Side-chain substitutions in a minibinder for an HTH arsR-type domain-containing protein

The target was an HTH arsR-type domain-containing protein.

Target sequence: MEKTILPSEIVNIEDIFSSRGRAKIIKLLALRDELNISKIVDLTGLNHLSVKTHLIFFKGINFVQEKKFGRIRIYRFKTENLKAKALKNLIQFWEYENGL

Starting minibinder sequence: ESEEEKAFKAILKKFAIAYDEGNGKEFLEELGKKYSKEDLLDFFKFAKKTAKEEIKKIGEEYGDEDFDPAEDLLPKFFKKVTLEELEKIFGKN

Structure prediction before any mutation:
Amino acid sequence: MEKTILPSEIVNIEDIFSSRGRAKIIKLLALRDELNISKIVDLTGLNHLSVKTHLIFFKGINFVQEKKFGRIRIYRFKTENLKAKALKNLIQFWEYENGL
Amino acid sequence: ESEEEKAFKAILKKFAIAYDEGNGKEFLEELGKKYSKEDLLDFFKFAKKTAKEEIKKIGEEYGDEDFDPAEDLLPKFFKKVTLEELEKIFGKN
Repeated sequence: MEKTILPSEIVNIEDIFSSRGRAKIIKLLALRDELNISKIVDLTGLNHLSVKTHLIFFKGINFVQEKKFGRIRIYRFKTENLKAKALKNLIQFWEYENGL
Repeated sequence: ESEEEKAFKAILKKFAIAYDEGNGKEFLEELGKKYSKEDLLDFFKFAKKTAKEEIKKIGEEYGDEDFDPAEDLLPKFFKKVTLEELEKIFGKN
């Protein structure tokens, strides 16, 4: 039996929604596709340290890609990840129903 | 960087999230169940000293050139909170 390196990285859906701030960030990126950290802070009203901590989490579960252009870092929602794509579709539908 | 500083930074990251959620007081109360009053006061001295520095590093590394780290929610909180107020939170027996 091959040791499955990835199953130890099982992503529980409650971890994606474990805090209001974490949910705000992933909703924002699902709708805007990519933003730098300063824009994420401005649009969510969260503190920089918490935003960085949540982004590290999403990068770690492969929902968000960190793109580097010199010292500038941009965070992109990874629609090639099927779980992330499904989440984006849910968010887009929910927000259109709310009149986003 | 010492093992104590690493532990305090980990606690600071968790507190930053809890604070944004409106759960800062509850986080501190739970922390008080795990750590002595003296250790928690040491954590707050560390956090007060380093929160601004950590936010400044984020702003510098991620292209936030106009950001004043003192204006972030977390450094503002630690500047405003006195040791007396923290002792009231920790001193509930």

Every structure and binding effect described here was predicted by computation, and none was measured.

The first candidate changed binder isoleucine 55, in helix 3, to glutamine. Set against the parent, meaning the best design so far (here the starting sequence), its predicted binding was far inferior. Ile55 had rested against target His48 and Leu49, and with glutamine there was no reliable model of the complex. A polar amide presumably made a poor replacement for a hydrocarbon beside that leucine.

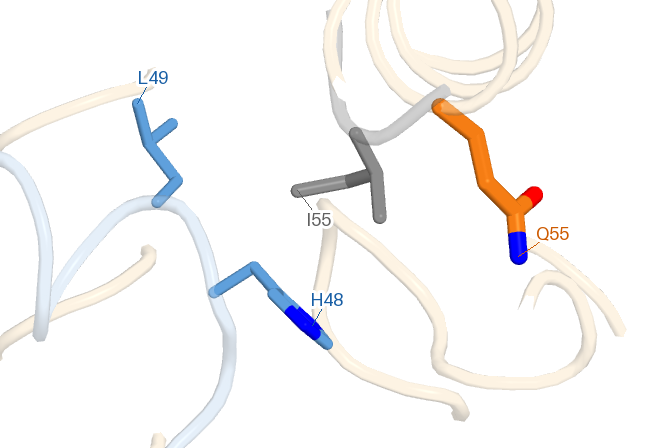
Binder isoleucine 55 (gray, the old side chain) to glutamine (orange, the new one), with target His48 and Leu49 in blue. The close-ups each come from a single predicted structure, whose polar contacts are dashed; the text follows the consensus of the predictions, so the two can differ.

Relative to the parent, changing glutamate 21 to asparagine in binder helix 1 was predicted to give much worse binding. Glu21 had lain against target Ser19 and Arg20 and hydrogen bonded to the backbone of Arg20 and Gly21. The variant could not be placed with confidence. Backbone NH groups near the start of a helix are good partners for a carboxylate, so losing the charge may have been costly.

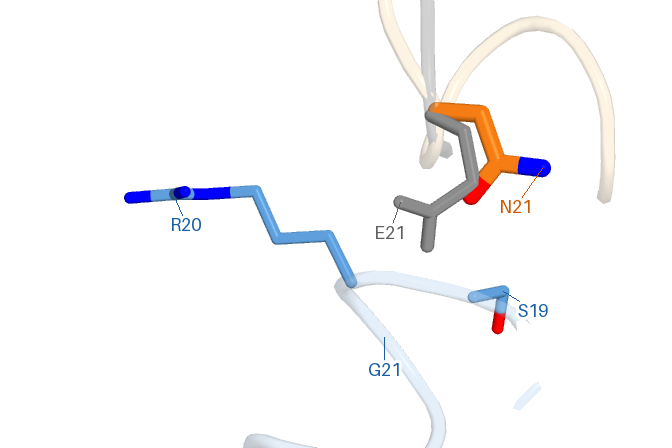
Binder glutamate 21 to asparagine, with target Ser19, Arg20 and Gly21.

Next came aspartate 20 to phenylalanine, also in binder helix 1, and the result was modelled as a far looser binder than the parent. Asp20 had touched target Leu46 while hydrogen bonding to Ser50 and to both the side chain and backbone of Asn47. No dependable complex emerged, plausibly because a bulky phenyl ring cannot supply those bonds.

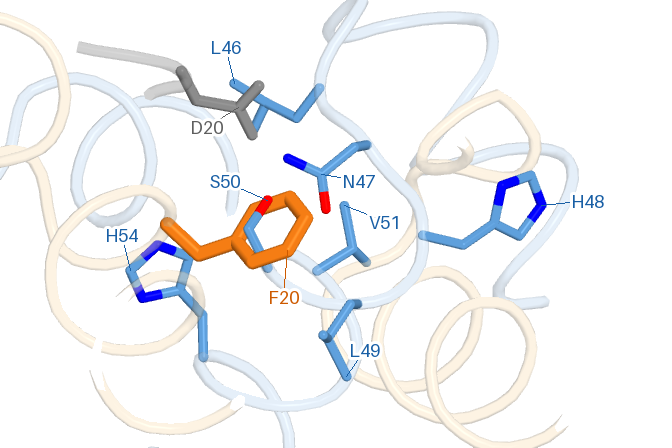
Binder aspartate 20 to phenylalanine, overlaid on the parent's pose, with target Leu46, Asn47, Ser50 and their neighbors.

When the substitution of binder glutamate 21 to phenylalanine was set against the parent, its computed binding was far poorer. Its position on the target remained uncertain. Phenylalanine offered plenty of surface for packing near target Ser19 and Arg20, but that apparently could not make up for the glutamate's hydrogen bonds to the target backbone.

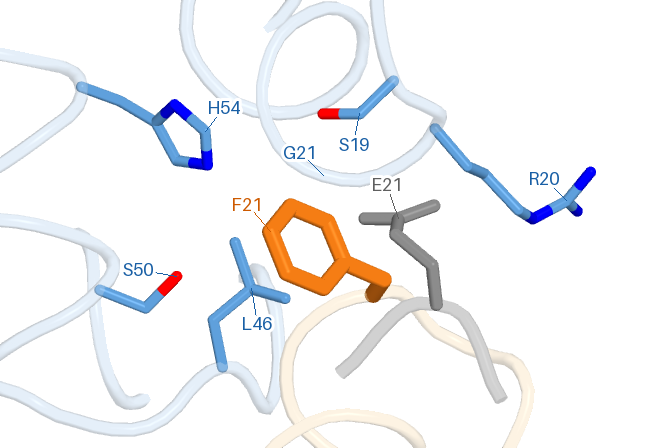
Binder glutamate 21 to phenylalanine, with target Ser19, Arg20, Gly21, Leu46, Ser50 and His54.

Compared with the parent, a candidate changing binder aspartate 20 to threonine was expected to bind much worse. It gave no trustworthy bound structure. Threonine is small and can form hydrogen bonds, so polarity alone seemed insufficient. The network around target Asn47 and Ser50 probably depended on the charge and geometry of a carboxylate.

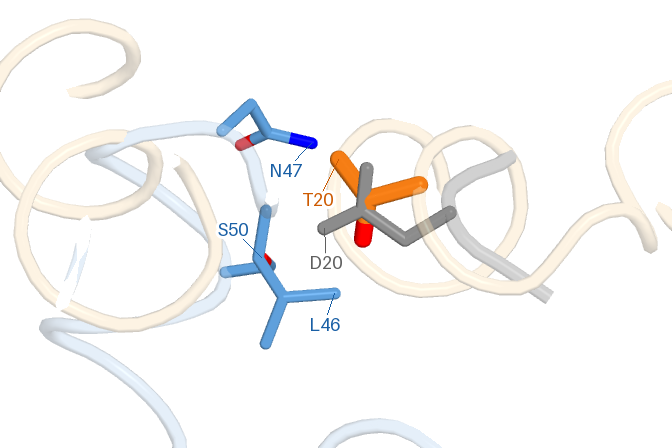
Binder aspartate 20 to threonine, overlaid on the parent's pose, with target Leu46, Asn47 and Ser50.

The substitution of isoleucine 58 to leucine, in binder helix 3, produced a looser predicted binder than the parent. Ile58 had fitted against target His48, Leu49 and Lys52, whereas the leucine variant had no clear placement. The two side chains are isomers, which suggests that the position of the branch mattered as well as hydrophobicity.

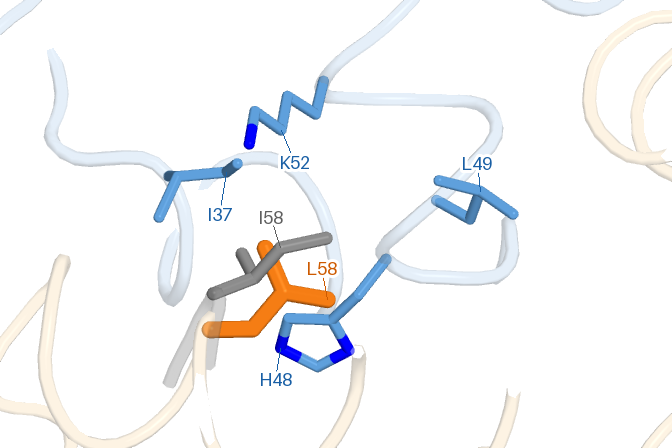
Binder isoleucine 58 to leucine, overlaid on the parent's pose, with target Ile37, His48, Leu49 and Lys52.

A candidate taking binder glutamate 21 to arginine was weighed against the parent, and its predicted binding was far inferior. No convincing arrangement replaced the glutamate's contacts with target Ser19, Arg20 and Gly21. A long, positive side chain would be ill suited to accepting backbone hydrogen bonds, and target Arg20 might also have repelled it.

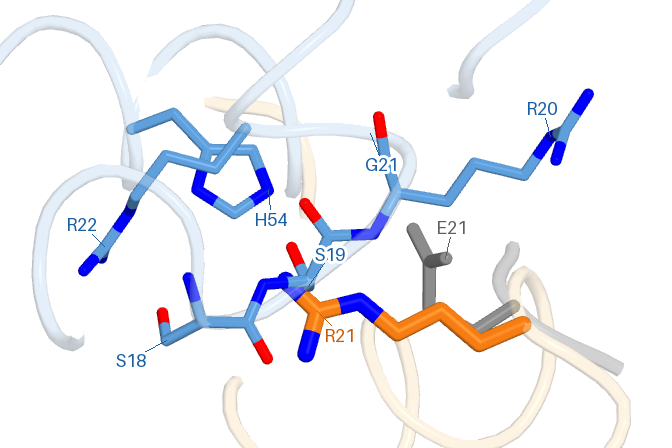
Binder glutamate 21 to arginine, overlaid on the parent's pose, with target Ser18 through Arg22 and His54.

Relative to the parent, changing aspartate 64 to leucine, in the binder loop after helix 3, was predicted to weaken binding greatly. Asp64 had hydrogen bonded to target Ser38 and His48, which a leucine side chain cannot do. Without a reliable complex, the loss of those bonds could not be separated from a possible change in the loop's shape. The starting design remained the parent.

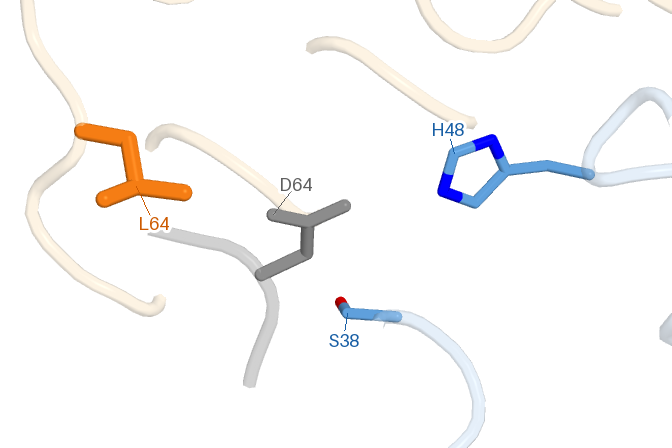
Binder aspartate 64 to leucine, overlaid on the parent's pose, with target Ser38 and His48.

Next was leucine 73 to glutamine, in binder helix 4, and the result was modelled as a tighter binder than the parent. Leu73 had only grazed target Gly45, Leu46 and Asn47, while Gln73 hydrogen bonded to the backbone of Gly45. An amide may have suited this target loop better than a loosely packed hydrocarbon. Elsewhere, binder Asp64 lost its hydrogen bond to target His48. This candidate became the parent.

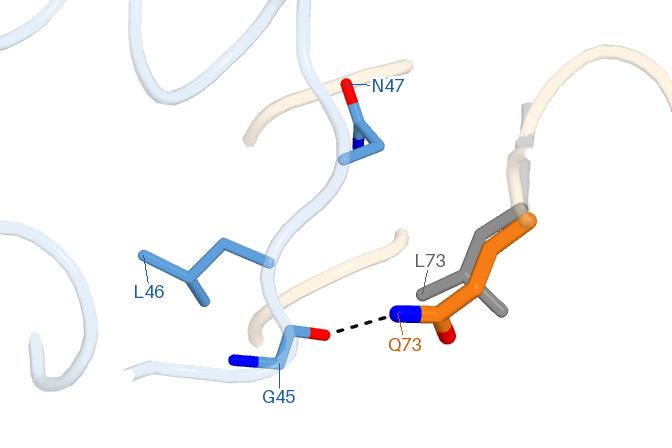
Binder leucine 73 to glutamine, with target Gly45, Leu46 and Asn47.

Changing binder glutamine 73 to alanine gave a candidate whose computed binding was about level with the new parent's. Alanine gave up the bond to target Gly45 and merely brushed Asn47. Meanwhile, binder Asp64 gained a hydrogen bond to target Asn36, and binder Ile55 lost contact with target Leu49. These shifts may have balanced out, or the earlier gain may have owed more to removing leucine than to adding a hydrogen bond. Gln73 was retained.

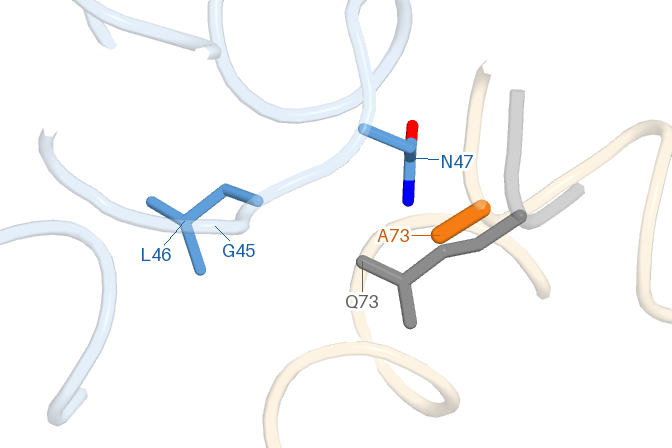
Binder glutamine 73 to alanine, with target Gly45, Leu46 and Asn47.

Compared with the parent, a candidate changing leucine 12 to lysine in binder helix 1 was expected to bind much worse. Leu12 had been among the binder side chains surrounding target Leu49, and the variant could not be positioned reliably. Burying a charged amine in that hydrophobic cluster was the likely difficulty.

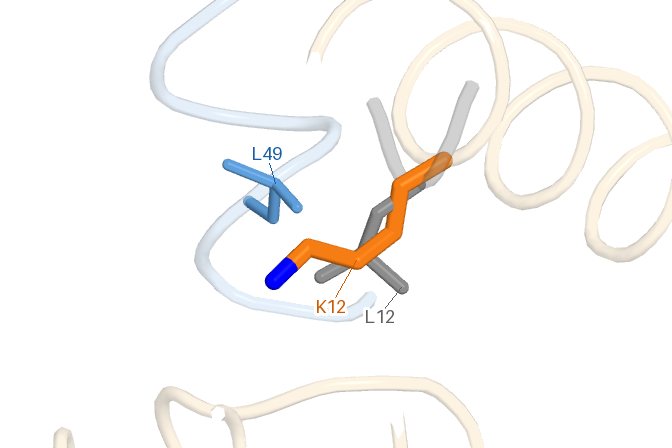
Binder leucine 12 to lysine, overlaid on the parent's pose, with target Leu49.

The substitution of binder aspartate 20 to methionine yielded a far looser predicted binder than the parent. The bound structure was uncertain. Methionine is flexible enough to fit many spaces, but it could hardly reproduce the hydrogen bonds to target Asn47 and Ser50. As with phenylalanine and threonine, the missing carboxylate was the simplest explanation.

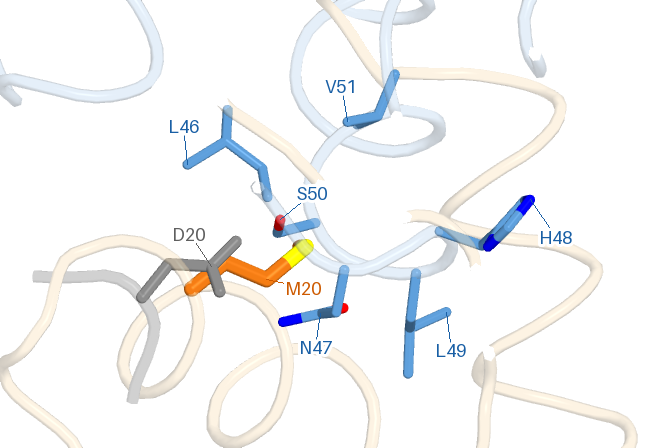
Binder aspartate 20 to methionine, overlaid on the parent's pose, with target Leu46 through Val51.

Phenylalanine 67 to histidine, in the binder loop, was set against the parent, and its modelled binding was inferior. Both rings lay against target His48, so the contacts did not explain the difference. The smaller, more polar histidine may simply have been a poorer packing partner.

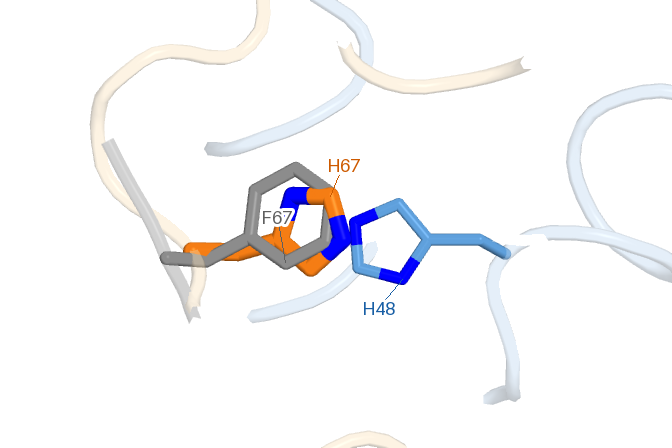
Binder phenylalanine 67 to histidine, with target His48.

Relative to the parent, changing aspartate 72 to asparagine, just before binder helix 4, was predicted to give much worse binding. Asp72 had sat against target Asn47 and hydrogen bonded to both the backbone and side chain of His48. Asparagine has almost the same shape, yet no credible complex was obtained. This pointed to a need for the negative charge, or for both oxygens as hydrogen bond acceptors.

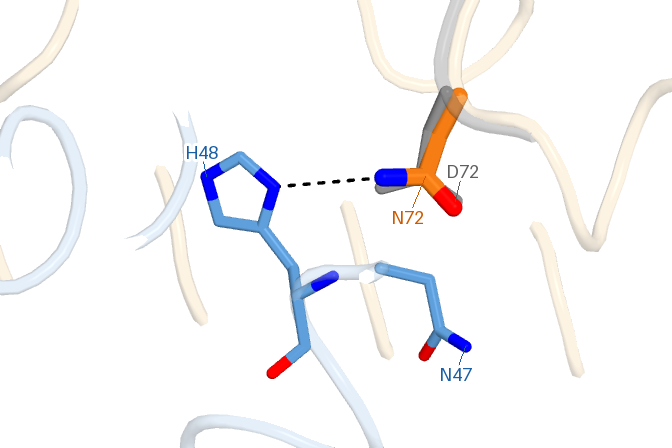
Binder aspartate 72 to asparagine, with target Asn47 and His48.

Then came isoleucine 17 to asparagine, in binder helix 1, and the result was computed to bind about as tightly as the parent. Packing against target Ser50, Thr53 and His54 gave way to a hydrogen bond with His54. Binder Glu21 and Asp64 gained hydrogen bonds to target Ser19 and Asn36, respectively, while binder Gln73 lost its bond to target Gly45. The new polar contacts may have offset the losses. The parent kept Ile17.

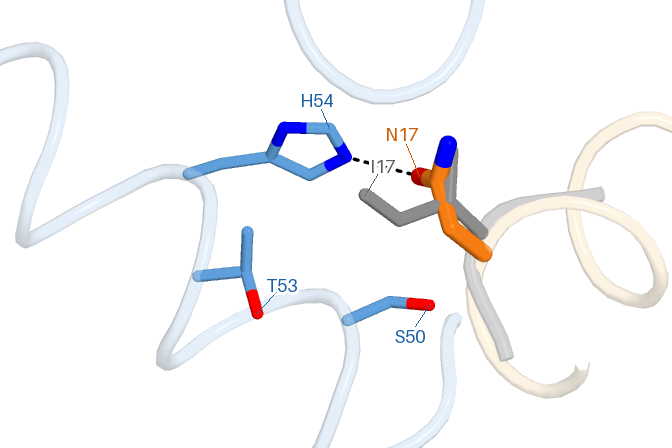
Binder isoleucine 17 to asparagine, with target Ser50, Thr53 and His54.

When glutamate 60 to leucine, in binder helix 3, was weighed against the parent, its predicted binding was superior. Glu60 had made only glancing contact with target Arg71, and Leu60 just skimmed Arg71 and Ile72, so the contacts offered no clear reason. Leucine might have altered how this part of the helix settled beside the target. It was carried forward with Gln73.

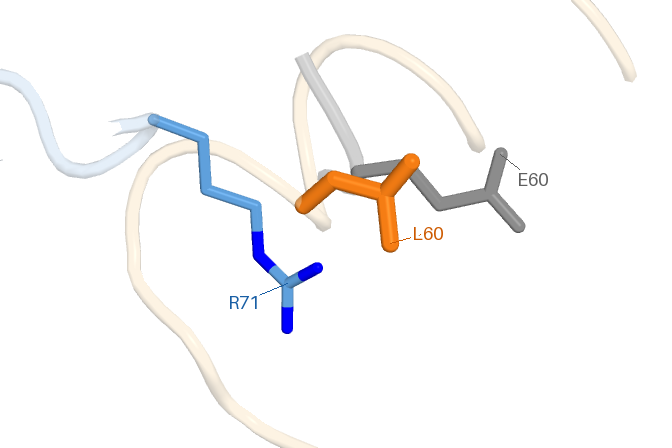
Binder glutamate 60 to leucine, with target Arg71.

Compared with that parent, a candidate changing binder glutamate 21 to aspartate was expected to bind better. Asp21 still lay against target Ser19 and Arg20 and kept the hydrogen bond to the Gly21 backbone, but it exchanged the bond to the Arg20 backbone for one to Ser19. Unlike asparagine, phenylalanine and arginine, it preserved the negative charge, and its shorter reach may have placed that charge more comfortably. The substitution was kept.

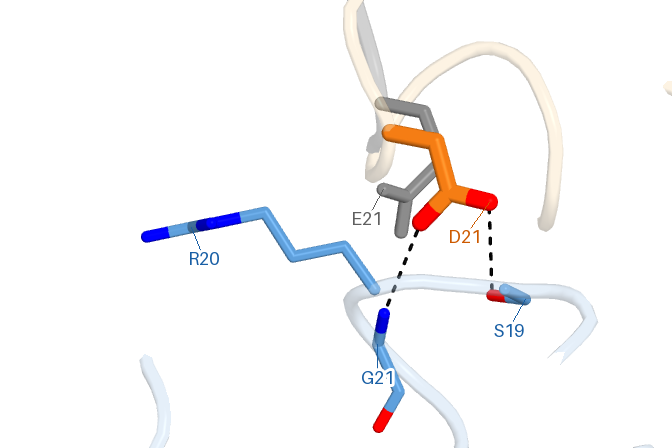
Binder glutamate 21 to aspartate, with target Ser19, Arg20 and Gly21.

The best design of the series therefore combined leucine 73 to glutamine, glutamate 60 to leucine and glutamate 21 to aspartate, and its predicted binding was far better than that of the starting design.

Final sequence: ESEEEKAFKAILKKFAIAYDDGNGKEFLEELGKKYSKEDLLDFFKFAKKTAKEEIKKIGLEYGDEDFDPAEDQLPKFFKKVTLEELEKIFGKN

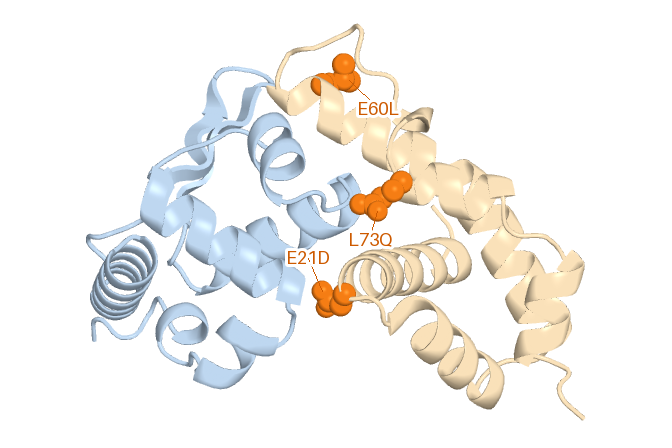
The whole final complex, with the target in pale blue, the binder in pale orange and the substituted side chains Asp21, Leu60 and Gln73 as orange spheres.

In the confidently modelled final complex, the contacts around the end of binder helix 3 also differed from the start. Leu60 made a backbone hydrogen bond with target Arg71, and binder Glu65 formed a salt bridge with the same arginine. Binder Glu61 formed a salt bridge with target Lys52 and a backbone-to-backbone hydrogen bond with target Arg73. Binder Tyr62 rested against target Asn36, Ile37 and Ser38, while binder Asp64 was no longer among the contacts. These shifts could not be assigned to any single substitution.

For this target, the predictions favored hydrophobic packing around its His48 and Leu49, supplied by binder Leu12, Ala16, Ile55, Ile58, Phe67 and Leu74. They disfavored lysine at binder position 12, more polar side chains at 55 and 67, and even a shift in branching at 58. Position 17 was more forgiving, accepting isoleucine or asparagine. At the margins, glutamine or alanine was preferred to leucine at 73, leucine to glutamate at 60, and aspartate to leucine at 64.

Around that packing, the predictions favored short acidic side chains aimed at the target's backbone and nearby polar groups: binder Asp20 at target Asn47 and Ser50, binder Asp21 at target Ser19 and Gly21, and binder Asp72 at target His48. The clearest change to avoid was removing one of these carboxylates, since every such substitution, even to the similarly shaped asparagine, brought a large loss in predicted binding.